# Mutating a nanobody against a YdhG-like domain-containing protein

A tyrosine stands out from one helix of the target, a YdhG-like domain-containing protein, on a surface that mixes leucines and valines with charged side chains. The binder is a nanobody, and residues are numbered sequentially along each chain, not by an antibody scheme. Every structure and binding outcome here comes from computation, not experiment.

Target sequence, possibly one domain of the protein: MKPAEEHILRQPEPYQSIMLYVRSVIMKTLDVEEKYSYKLPFYYYNKKSFVFLNVLRGTDYVDVVFMDGALLETEFPELQDANNRKRVRSIQIKRLEDLDEMRFVELLKSASKIKLKTKQK

Starting nanobody: EVQLVESGGGLVQPGGSLRLSCAASGFTLSKHIMSWVRQAPGKGLEWIGVIFKLGFEIYNPSLKSLVTISRDNSKNTLYLQMNSLRAEDTATYYCARPVFGFPRYYYNGMDIWGQGTTVTVSS

Predicted starting complex, target first:
């Protein structure tokens, strides 16, 4: 079993099932590489860190963190800036039934386009 | 009026395959998250997996190599494909519609259950 999957399976509900769902959508929508970094599941697209999953201490939601989230927030105003960060934004999922699945897929696809257009030739 | 009816159960040899069906009436399957659950004789309920509105799936990690959930929206029917069946897969299999919080309440969050279909894997 891969370390990121092991991490997800150790999470209490509802976080385990939210993370399993988010993982399934990410890996089936995009050709990503899953890694376990900083004790968290990280997803790489076009060899760049793209998204990671967390549950911050003292919160009650799964944090789906987009490394380039600030570049997406005009199109996706649902992205949150919990820590006043310049670049990173997240989708906070408290319950799976509250997630707009189609909207989430659209967000993933838009975020992946940023990773294709980065200035690193 | 709202109903789920499972079918396709029966006797199967170890190593065999079986596809179960769950016909829904009174609602549109593709507008809901749908689940498969099983109960072996004398045991508690065991969650198998869930299919989401867009067709993404999650599975019980202990079963994910053995099962595949699918649906046919034109027939309003949910399926469970089971492969490489073992004696321990003998159970009554149910389809169910979760209302909310499904992973925390694999069973408590279901508002509609089918009557079940029994699969027997004889060794």
């Amino acid at each position: 079993m891969k370390p990121a999957e092991e991490h997800i399976l150790r999470q209490p509900e509802p976080y385990q099932s939210i993370m399993l769902y988010v993982r399934s959508v990410i890996m089936k929508t995009l050709d990503v590489e899953e890694k376990y970094s900083y004790k968290l599941p990280f997803y790489y697209y076009n060899k760049k860190s793209f998204v990671f999953l967390n549950v911050l201490r003292g919160t009650d939601y799964v944090d789906v963190v987009f490394m380039d989230g600030a570049l997406l927030e005009t199109e996706f105003p649902e992205l949150q800036d919990a820590n006043n960060r310049k670049r990173v934004r997240s989708i906070q999922i408290k319950r799976l039934e509250d997630l707009d699945e189609m909207r989430f897929v659209e967000l993933l696809k838009s975020a992946s386009k940023i990773k294709l257009k980065t200035k690193q030739k | 009026e709202v109903q789920l009816v499972e079918s396709g159960g029966g006797l199967v040899q170890p190593g065999g395959s079986l596809r179960l069906s769950c016909a829904a009436s009174g609602f549109t399957l593709s507008k809901h998250i749908m689940s498969w659950v099983r109960q072996a004789p004398g045991k508690g309920l065991e969650w198998i997996g869930v299919i989401f509105k867009l067709g993404f799936e999650i599975y019980n990690p202990s079963l994910k190599s053995l099962v595949t959930i699918s649906r046919d929206n034109s027939k309003n029917t949910l399926y469970l494909q089971m492969n490489s069946l073992r004696a321990e897969d003998t159970a009554t299999y149910y389809c169910a519609r979760p209302v909310f919080g499904f992973p925390r309440y694999y069973y408590n969050g279901m508002d509609i259950w089918g009557q079940g279909t029994t699969v027997t894997v004889s060794s």

In the starting model, binder Phe52, Phe56 and Ile58 of CDR2 gather around that tyrosine, target Tyr21, while the backbone of binder Leu54 hydrogen-bonds to target Glu101. CDR3 reaches target Glu13, Leu96 and Glu97. Each variant makes one mutation in the incumbent, the best nanobody so far, and is compared with it.

## 1. Phe52 to Thr

Changing Phe52 to Thr in CDR2 is expected to help greatly, and this variant becomes the incumbent. The phenyl ring lies against target Tyr21, Leu96 and Glu101. Threonine keeps the Tyr21 contact and hydrogen-bonds to Glu101, whose carboxylate probably suits a hydroxyl better than a ring.

The pose also shifts. Binder Ile33 meets target Tyr21 and Leu96, and binder His32 bonds to target Glu97, while contacts with target Val105 and Ser24 are lost. The gain may owe as much to this reseating as to the hydroxyl.

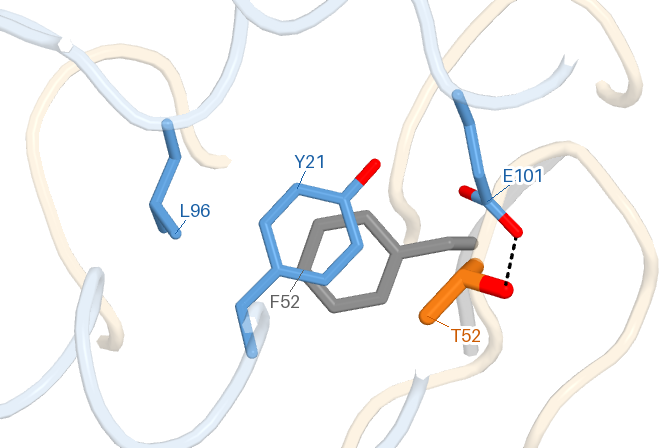
Phe52 to Thr beside target Tyr21, Leu96 and Glu101, with the old side chain gray, the new one orange and target residues blue. Throughout, dashed lines are the polar contacts of just the one model drawn; the discussion ignores those that don't recur across predictions.

## 2. Phe100 to Leu

Phe100 to Leu, in CDR3, is expected to hurt badly, so the incumbent stands. Phenylalanine rests against target Arg95 and shares a backbone hydrogen bond with target Leu96. Leucine holds no lasting contact, and binder His32 and Lys53 lose interactions too. A flat ring may lie along the arginine in a way that a branched chain cannot, keeping the backbones aligned.

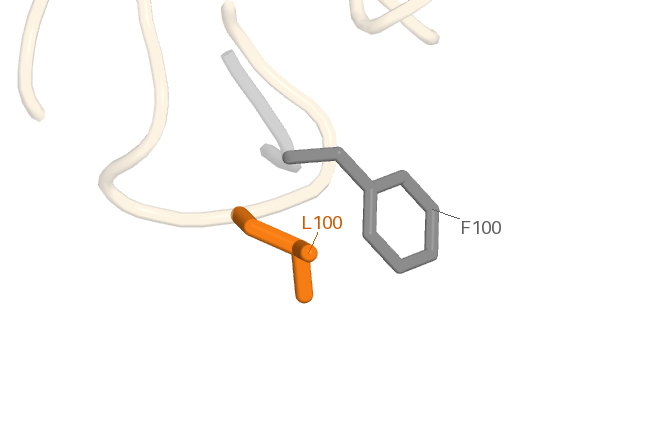
Phe100 to Leu, with the old binder overlaid on the new pose and no target residue near enough to draw.

## 3. Ile33 to Val

Shortening Ile33 to Val in CDR1 is expected to hurt severely, and the mutation is dropped. Isoleucine touches target Tyr21 and Leu96, whereas valine, one carbon smaller, reliably reaches neither. The pose moves, giving binder Glu57 a salt bridge with target Lys28 but breaking hydrogen bonds from binder His32 and Lys53. This hydrophobic patch seems to need isoleucine's full reach.

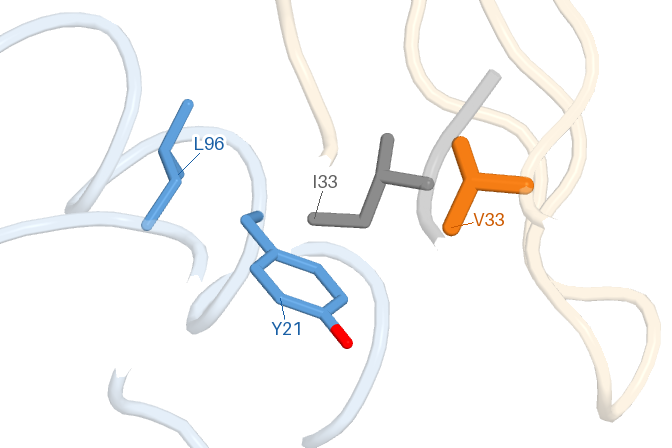
Ile33 to Val beside target Tyr21 and Leu96.

## 4. Phe102 to Tyr

The CDR3 mutation Phe102 to Tyr is expected to hurt a great deal and is not kept. Phenylalanine nestles among target Ser17, Leu20, Tyr21 and Leu96, with its backbone bonded to Ser17. The variant cannot be placed reliably, so its contacts are unknown. The added hydroxyl may be hard to fit into such a nonpolar spot.

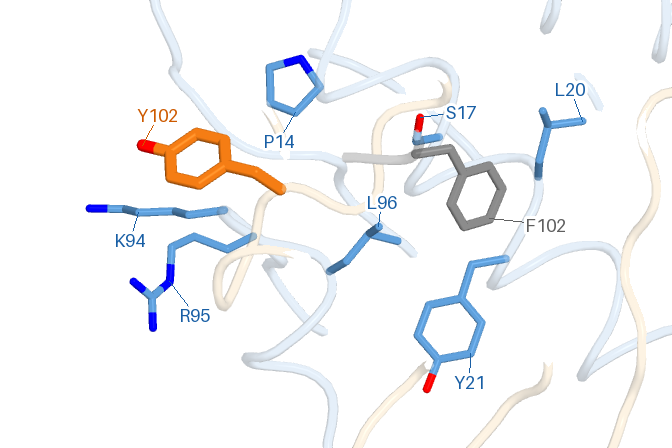
Phe102 to Tyr, overlaid on the earlier pose, among target residues including Ser17, Leu20, Tyr21 and Leu96.

## 5. Leu54 to Ile

Switching Leu54 to Ile in CDR2 is expected to hurt, and leucine stays. Both isomers touch target Glu101 and Met102 and bond to Glu101 through the backbone. Isoleucine, however, misses target Val105, and binder Glu57 loses its backbone bond to target Lys28. Branching nearer the main chain probably fits this helix less well.

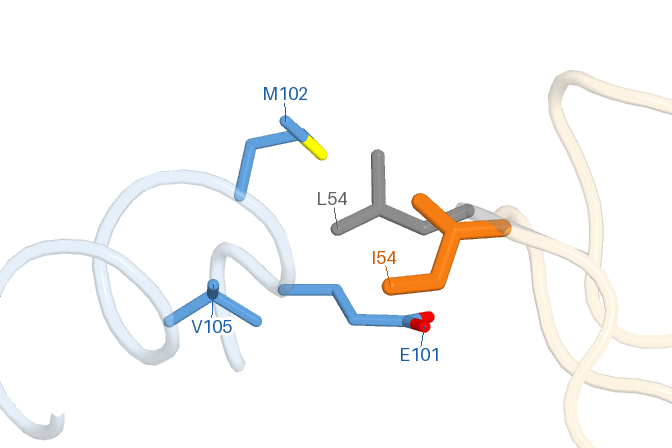
Leu54 to Ile against target Glu101, Met102 and Val105.

## 6. Leu54 to His

At the same position, Leu54 to His is expected to hurt sharply, leaving the incumbent in place. Histidine adds a side-chain hydrogen bond to target Glu101 but gives up leucine's contact with target Val105. Although other contacts form, binder His32 loses its bond to target Glu97, and binder Lys53 lets go of the target backbone at Glu97 and Leu99. The new bond apparently cannot repay the disruption around it.

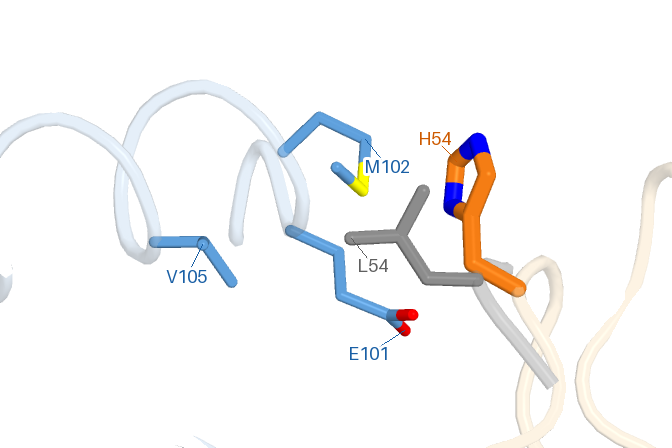
Leu54 to His against target Glu101, Met102 and Val105.

## 7. Tyr105 to Gly

Tyr105 to Gly removes a whole CDR3 side chain and is expected to help, making this variant the incumbent. Neither residue touches the target consistently, so the contacts do not explain the gain. Glycine might let the loop bend more comfortably, but that is conjecture.

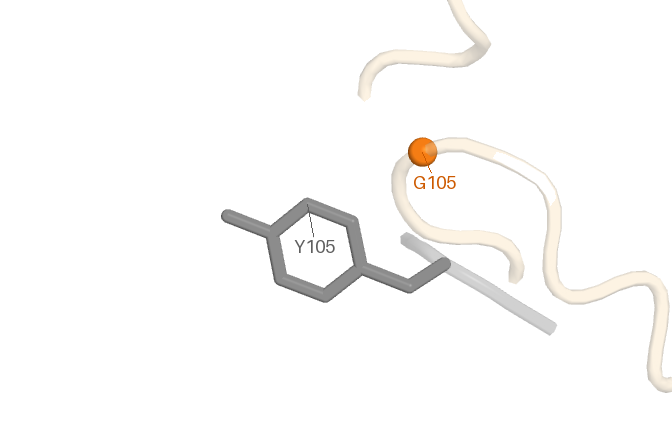
Tyr105 to Gly, with no target residue close enough to show.

## 8. Phe102 to Lys

With Phe102 to Lys, the change is expected to hurt heavily, and the incumbent is retained. The ring contacts target Ser17, Leu20 and Leu96, while the lysine variant yields no trustworthy arrangement on the target. Burying a charge between leucines is a likely cost, as is losing the ring's shape.

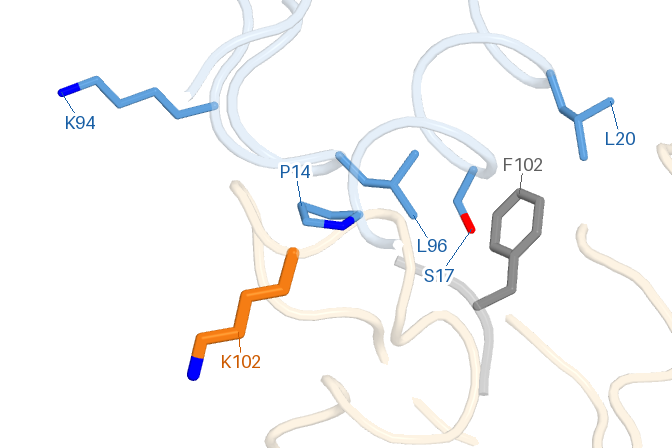
Phe102 to Lys, superposed on the earlier pose, near target Pro14, Ser17, Leu20, Lys94 and Leu96.

## 9. Pro103 to Leu

Mutating Pro103 to Leu in CDR3 is expected to help, and the mutation is carried forward. By this stage the proline has no persistent target contact. Leucine reaches target Glu13, Gln16 and Leu20, and its backbone hydrogen-bonds to Glu13. Unlike proline, it offers both a projecting nonpolar side chain and a backbone NH, and either could contribute.

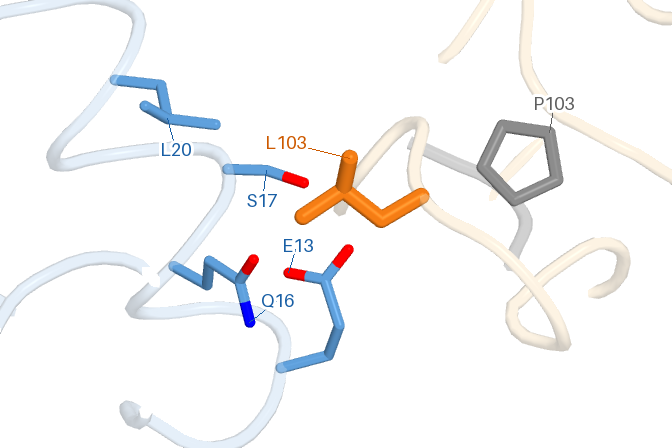
Pro103 to Leu beside target Glu13, Gln16, Ser17 and Leu20.

## 10. Ile33 to Gln

Back in CDR1, Ile33 to Gln is expected to hurt greatly and is set aside. Isoleucine spans target Tyr21 and Leu96, but the glutamine variant's placement is too uncertain to assign contacts. A polar amide probably makes a poor partner for that patch. Together with the valine result, this suggests that both size and hydrophobicity matter here.

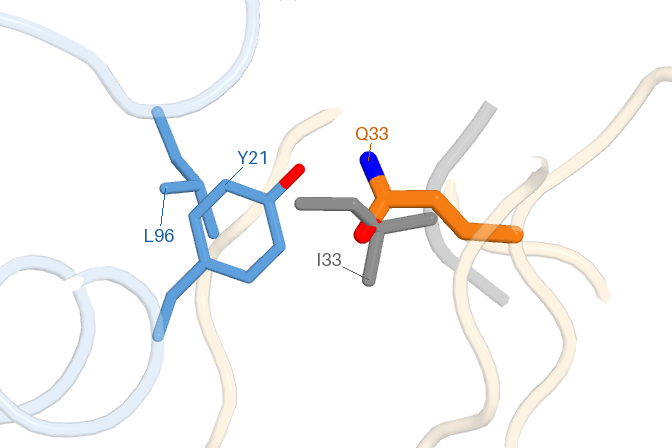
Ile33 to Gln next to target Tyr21 and Leu96.

## 11. Leu54 to Ile

Applied to an incumbent that now has Gly105 and Leu103, Leu54 to Ile is expected to hurt badly, so leucine remains. Isoleucine keeps its hold on target Glu101 but loses target Met102. In CDR3, binder Pro98, Val99 and Phe100 also lose interactions with target Arg95 or Leu96. A small shape change in CDR2 seems able to unsettle another loop.

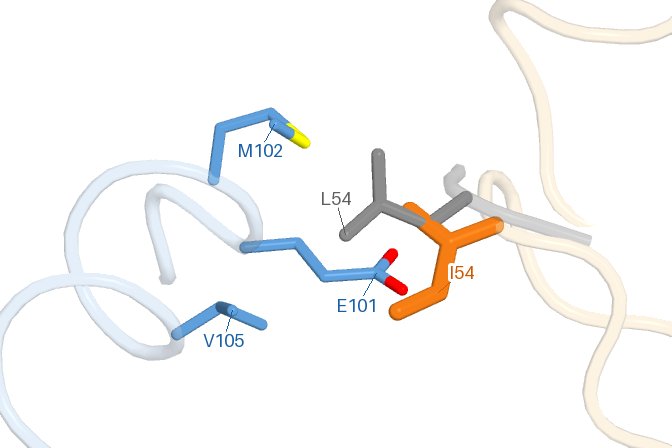
Leu54 to Ile with target Glu101, Met102 and Val105.

## 12. Phe100 to Gln

Phe100 to Gln is expected to hurt severely and goes no further. In the incumbent, this residue leans on target Arg95 and pairs with the backbone of target Leu96. No dependable model of the variant complex emerges. Since nonpolar leucine and polar glutamine both fare poorly, the aromatic ring itself may be what counts.

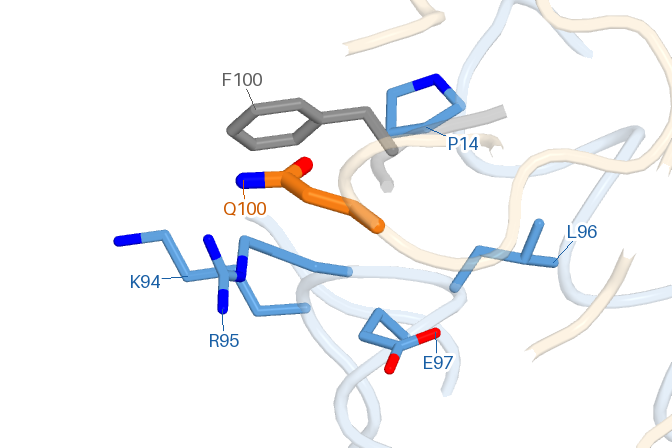
Phe100 to Gln, laid over the earlier pose, near target Pro14, Lys94, Arg95, Leu96 and Glu97.

## 13. Pro98 to Asp

Near the start of CDR3, Pro98 to Asp is expected to hurt a great deal, and the incumbent holds. Proline touches target Leu96, whereas the variant has no clear docking position. Aspartate would bring a charge up to that leucine, with the acidic target Glu97 next in the chain, and could also loosen a loop that proline stiffens.

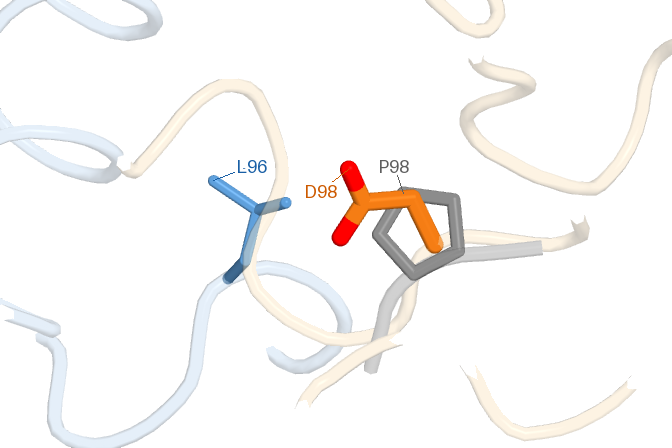
Pro98 to Asp, overlaid on the earlier pose, beside target Leu96.

## 14. Phe102 to Tyr

On the current incumbent, Phe102 to Tyr is expected to hurt heavily and is discarded. This time the contacts can be read: tyrosine leaves target Ser17, Leu20 and Leu96 for target Glu13 and Pro14, and the backbone bond to Ser17 disappears. Binder His32, Lys53 and Pro98 lose contacts as well, despite gains at binder Phe56 and Gly101. This supports the inference that phenylalanine's niche does not accommodate a hydroxyl.

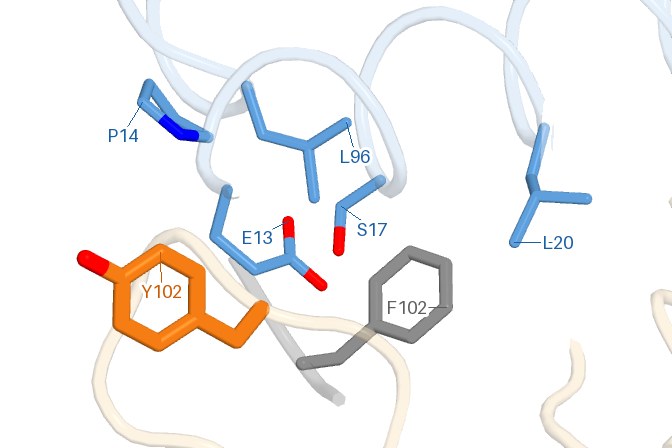
Phe102 to Tyr among target Glu13, Pro14, Ser17, Leu20 and Leu96.

## 15. Tyr106 to Asn

Changing Tyr106 to Asn in CDR3 is expected to hurt sharply, so tyrosine is kept. Its ring lies against target Glu13, while the shorter asparagine finds no stable partner. Binder Phe56 and Glu57 gain contacts, but binder Ile33 leaves target Tyr21, and bonds from binder His32 and Lys53 to target Glu97 break. The large ring may brace the wider interface.

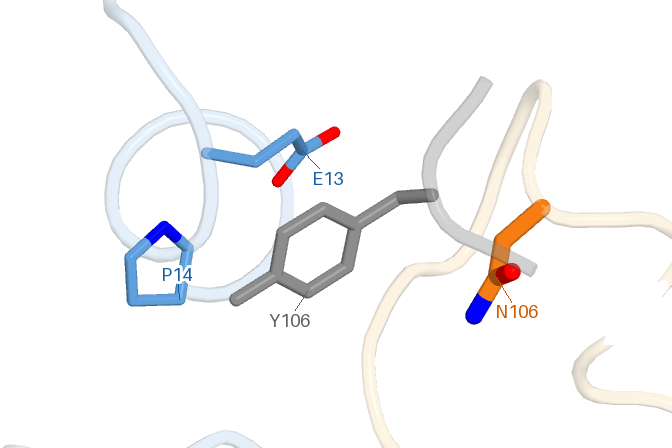
Tyr106 to Asn near target Glu13 and Pro14.

## 16. Val99 to Ile

Val99 to Ile, also in CDR3, is expected to make little difference, and the incumbent keeps valine. Both residues touch target Arg95 and form backbone hydrogen bonds with target Leu96 and Glu97. Isoleucine adds contact with Glu97, while binder Ile58 and Leu103 slip off target Leu20. The preserved backbone pairing may matter more than the extra carbon.

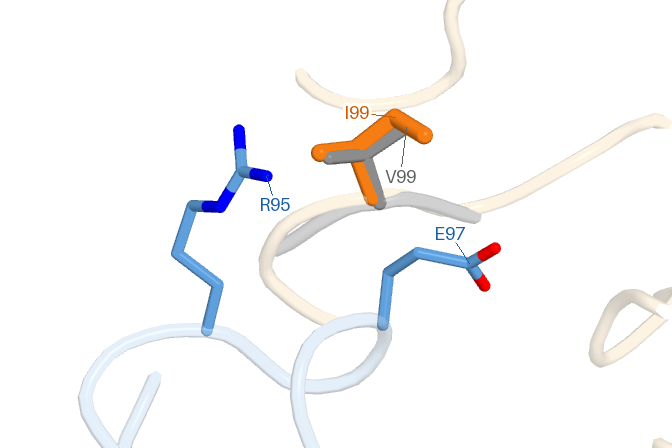
Val99 to Ile beside target Arg95 and Glu97.

## 17. Thr52 to Phe

Reverting Thr52 to Phe is expected to hurt, and threonine stays. The restored ring contacts target Tyr21, Ser24 and Val25, and binder Glu57 gains a backbone bond to target Lys28. Threonine's hydrogen bond to target Glu101 is lost, however. As in the first variant, a small polar group seems worth more here than broader packing.

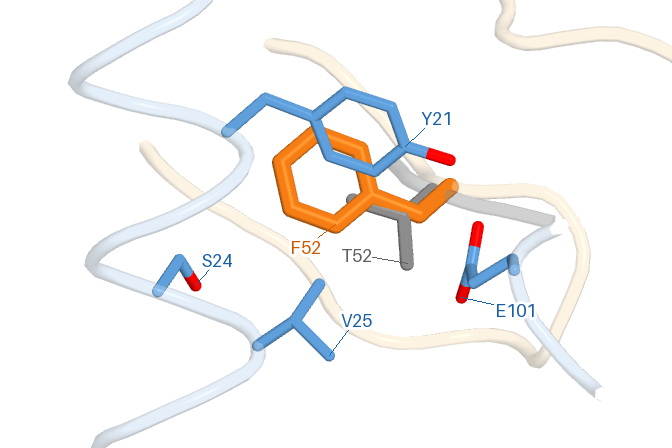
Thr52 to Phe among target Tyr21, Ser24, Val25 and Glu101.

## The final design and what the target favors

The best design is variant 9, which combines Phe52 to Thr, Tyr105 to Gly and Pro103 to Leu. It is predicted to bind far better than the starting nanobody, and its interface is modelled with confidence.

Final nanobody: EVQLVESGGGLVQPGGSLRLSCAASGFTLSKHIMSWVRQAPGKGLEWIGVITKLGFEIYNPSLKSLVTISRDNSKNTLYLQMNSLRAEDTATYYCARPVFGFLRGYYNGMDIWGQGTTVTVSS

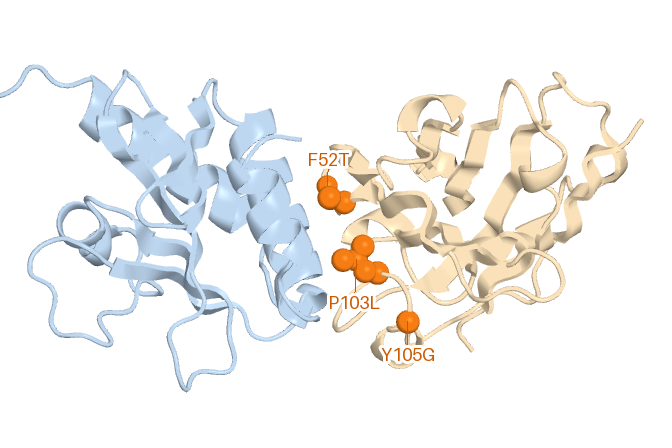
The whole final complex, with the target pale blue, the binder pale orange and side chains that differ from the start as orange spheres.

The predictions favor closely fitted nonpolar side chains over target Leu20, Tyr21 and Leu96, supplied by binder Ile33, Ile58, Pro98 and Phe102. Around that core, they favor binder Leu54 against target Met102, binder Leu103 along target Gln16 and Leu20, and aromatic rings at binder positions 100 and 106 against target Arg95 and Glu13, respectively. Binder Phe56 covers target Val25 and Lys28, though neither it nor Ile58 is tested by mutation.

Hydrogen bonds appear to set the alignment. A small hydroxyl side chain at binder position 52 suits target Glu101, and binder His32 and Lys53 engage the target stretch from Glu97 to Glu101. The backbone of binder positions 99 and 100 pairs with the target's around Leu96, with valine and isoleucine serving about equally at 99. At binder position 105, which makes no steady contact, glycine is preferred to tyrosine.

The predictions argue against polar or charged groups at binder positions 33, 98 and 102, a shorter side chain at 33, isoleucine or histidine at 54, a bulky ring at 52, and removal of the rings at 100 and 106.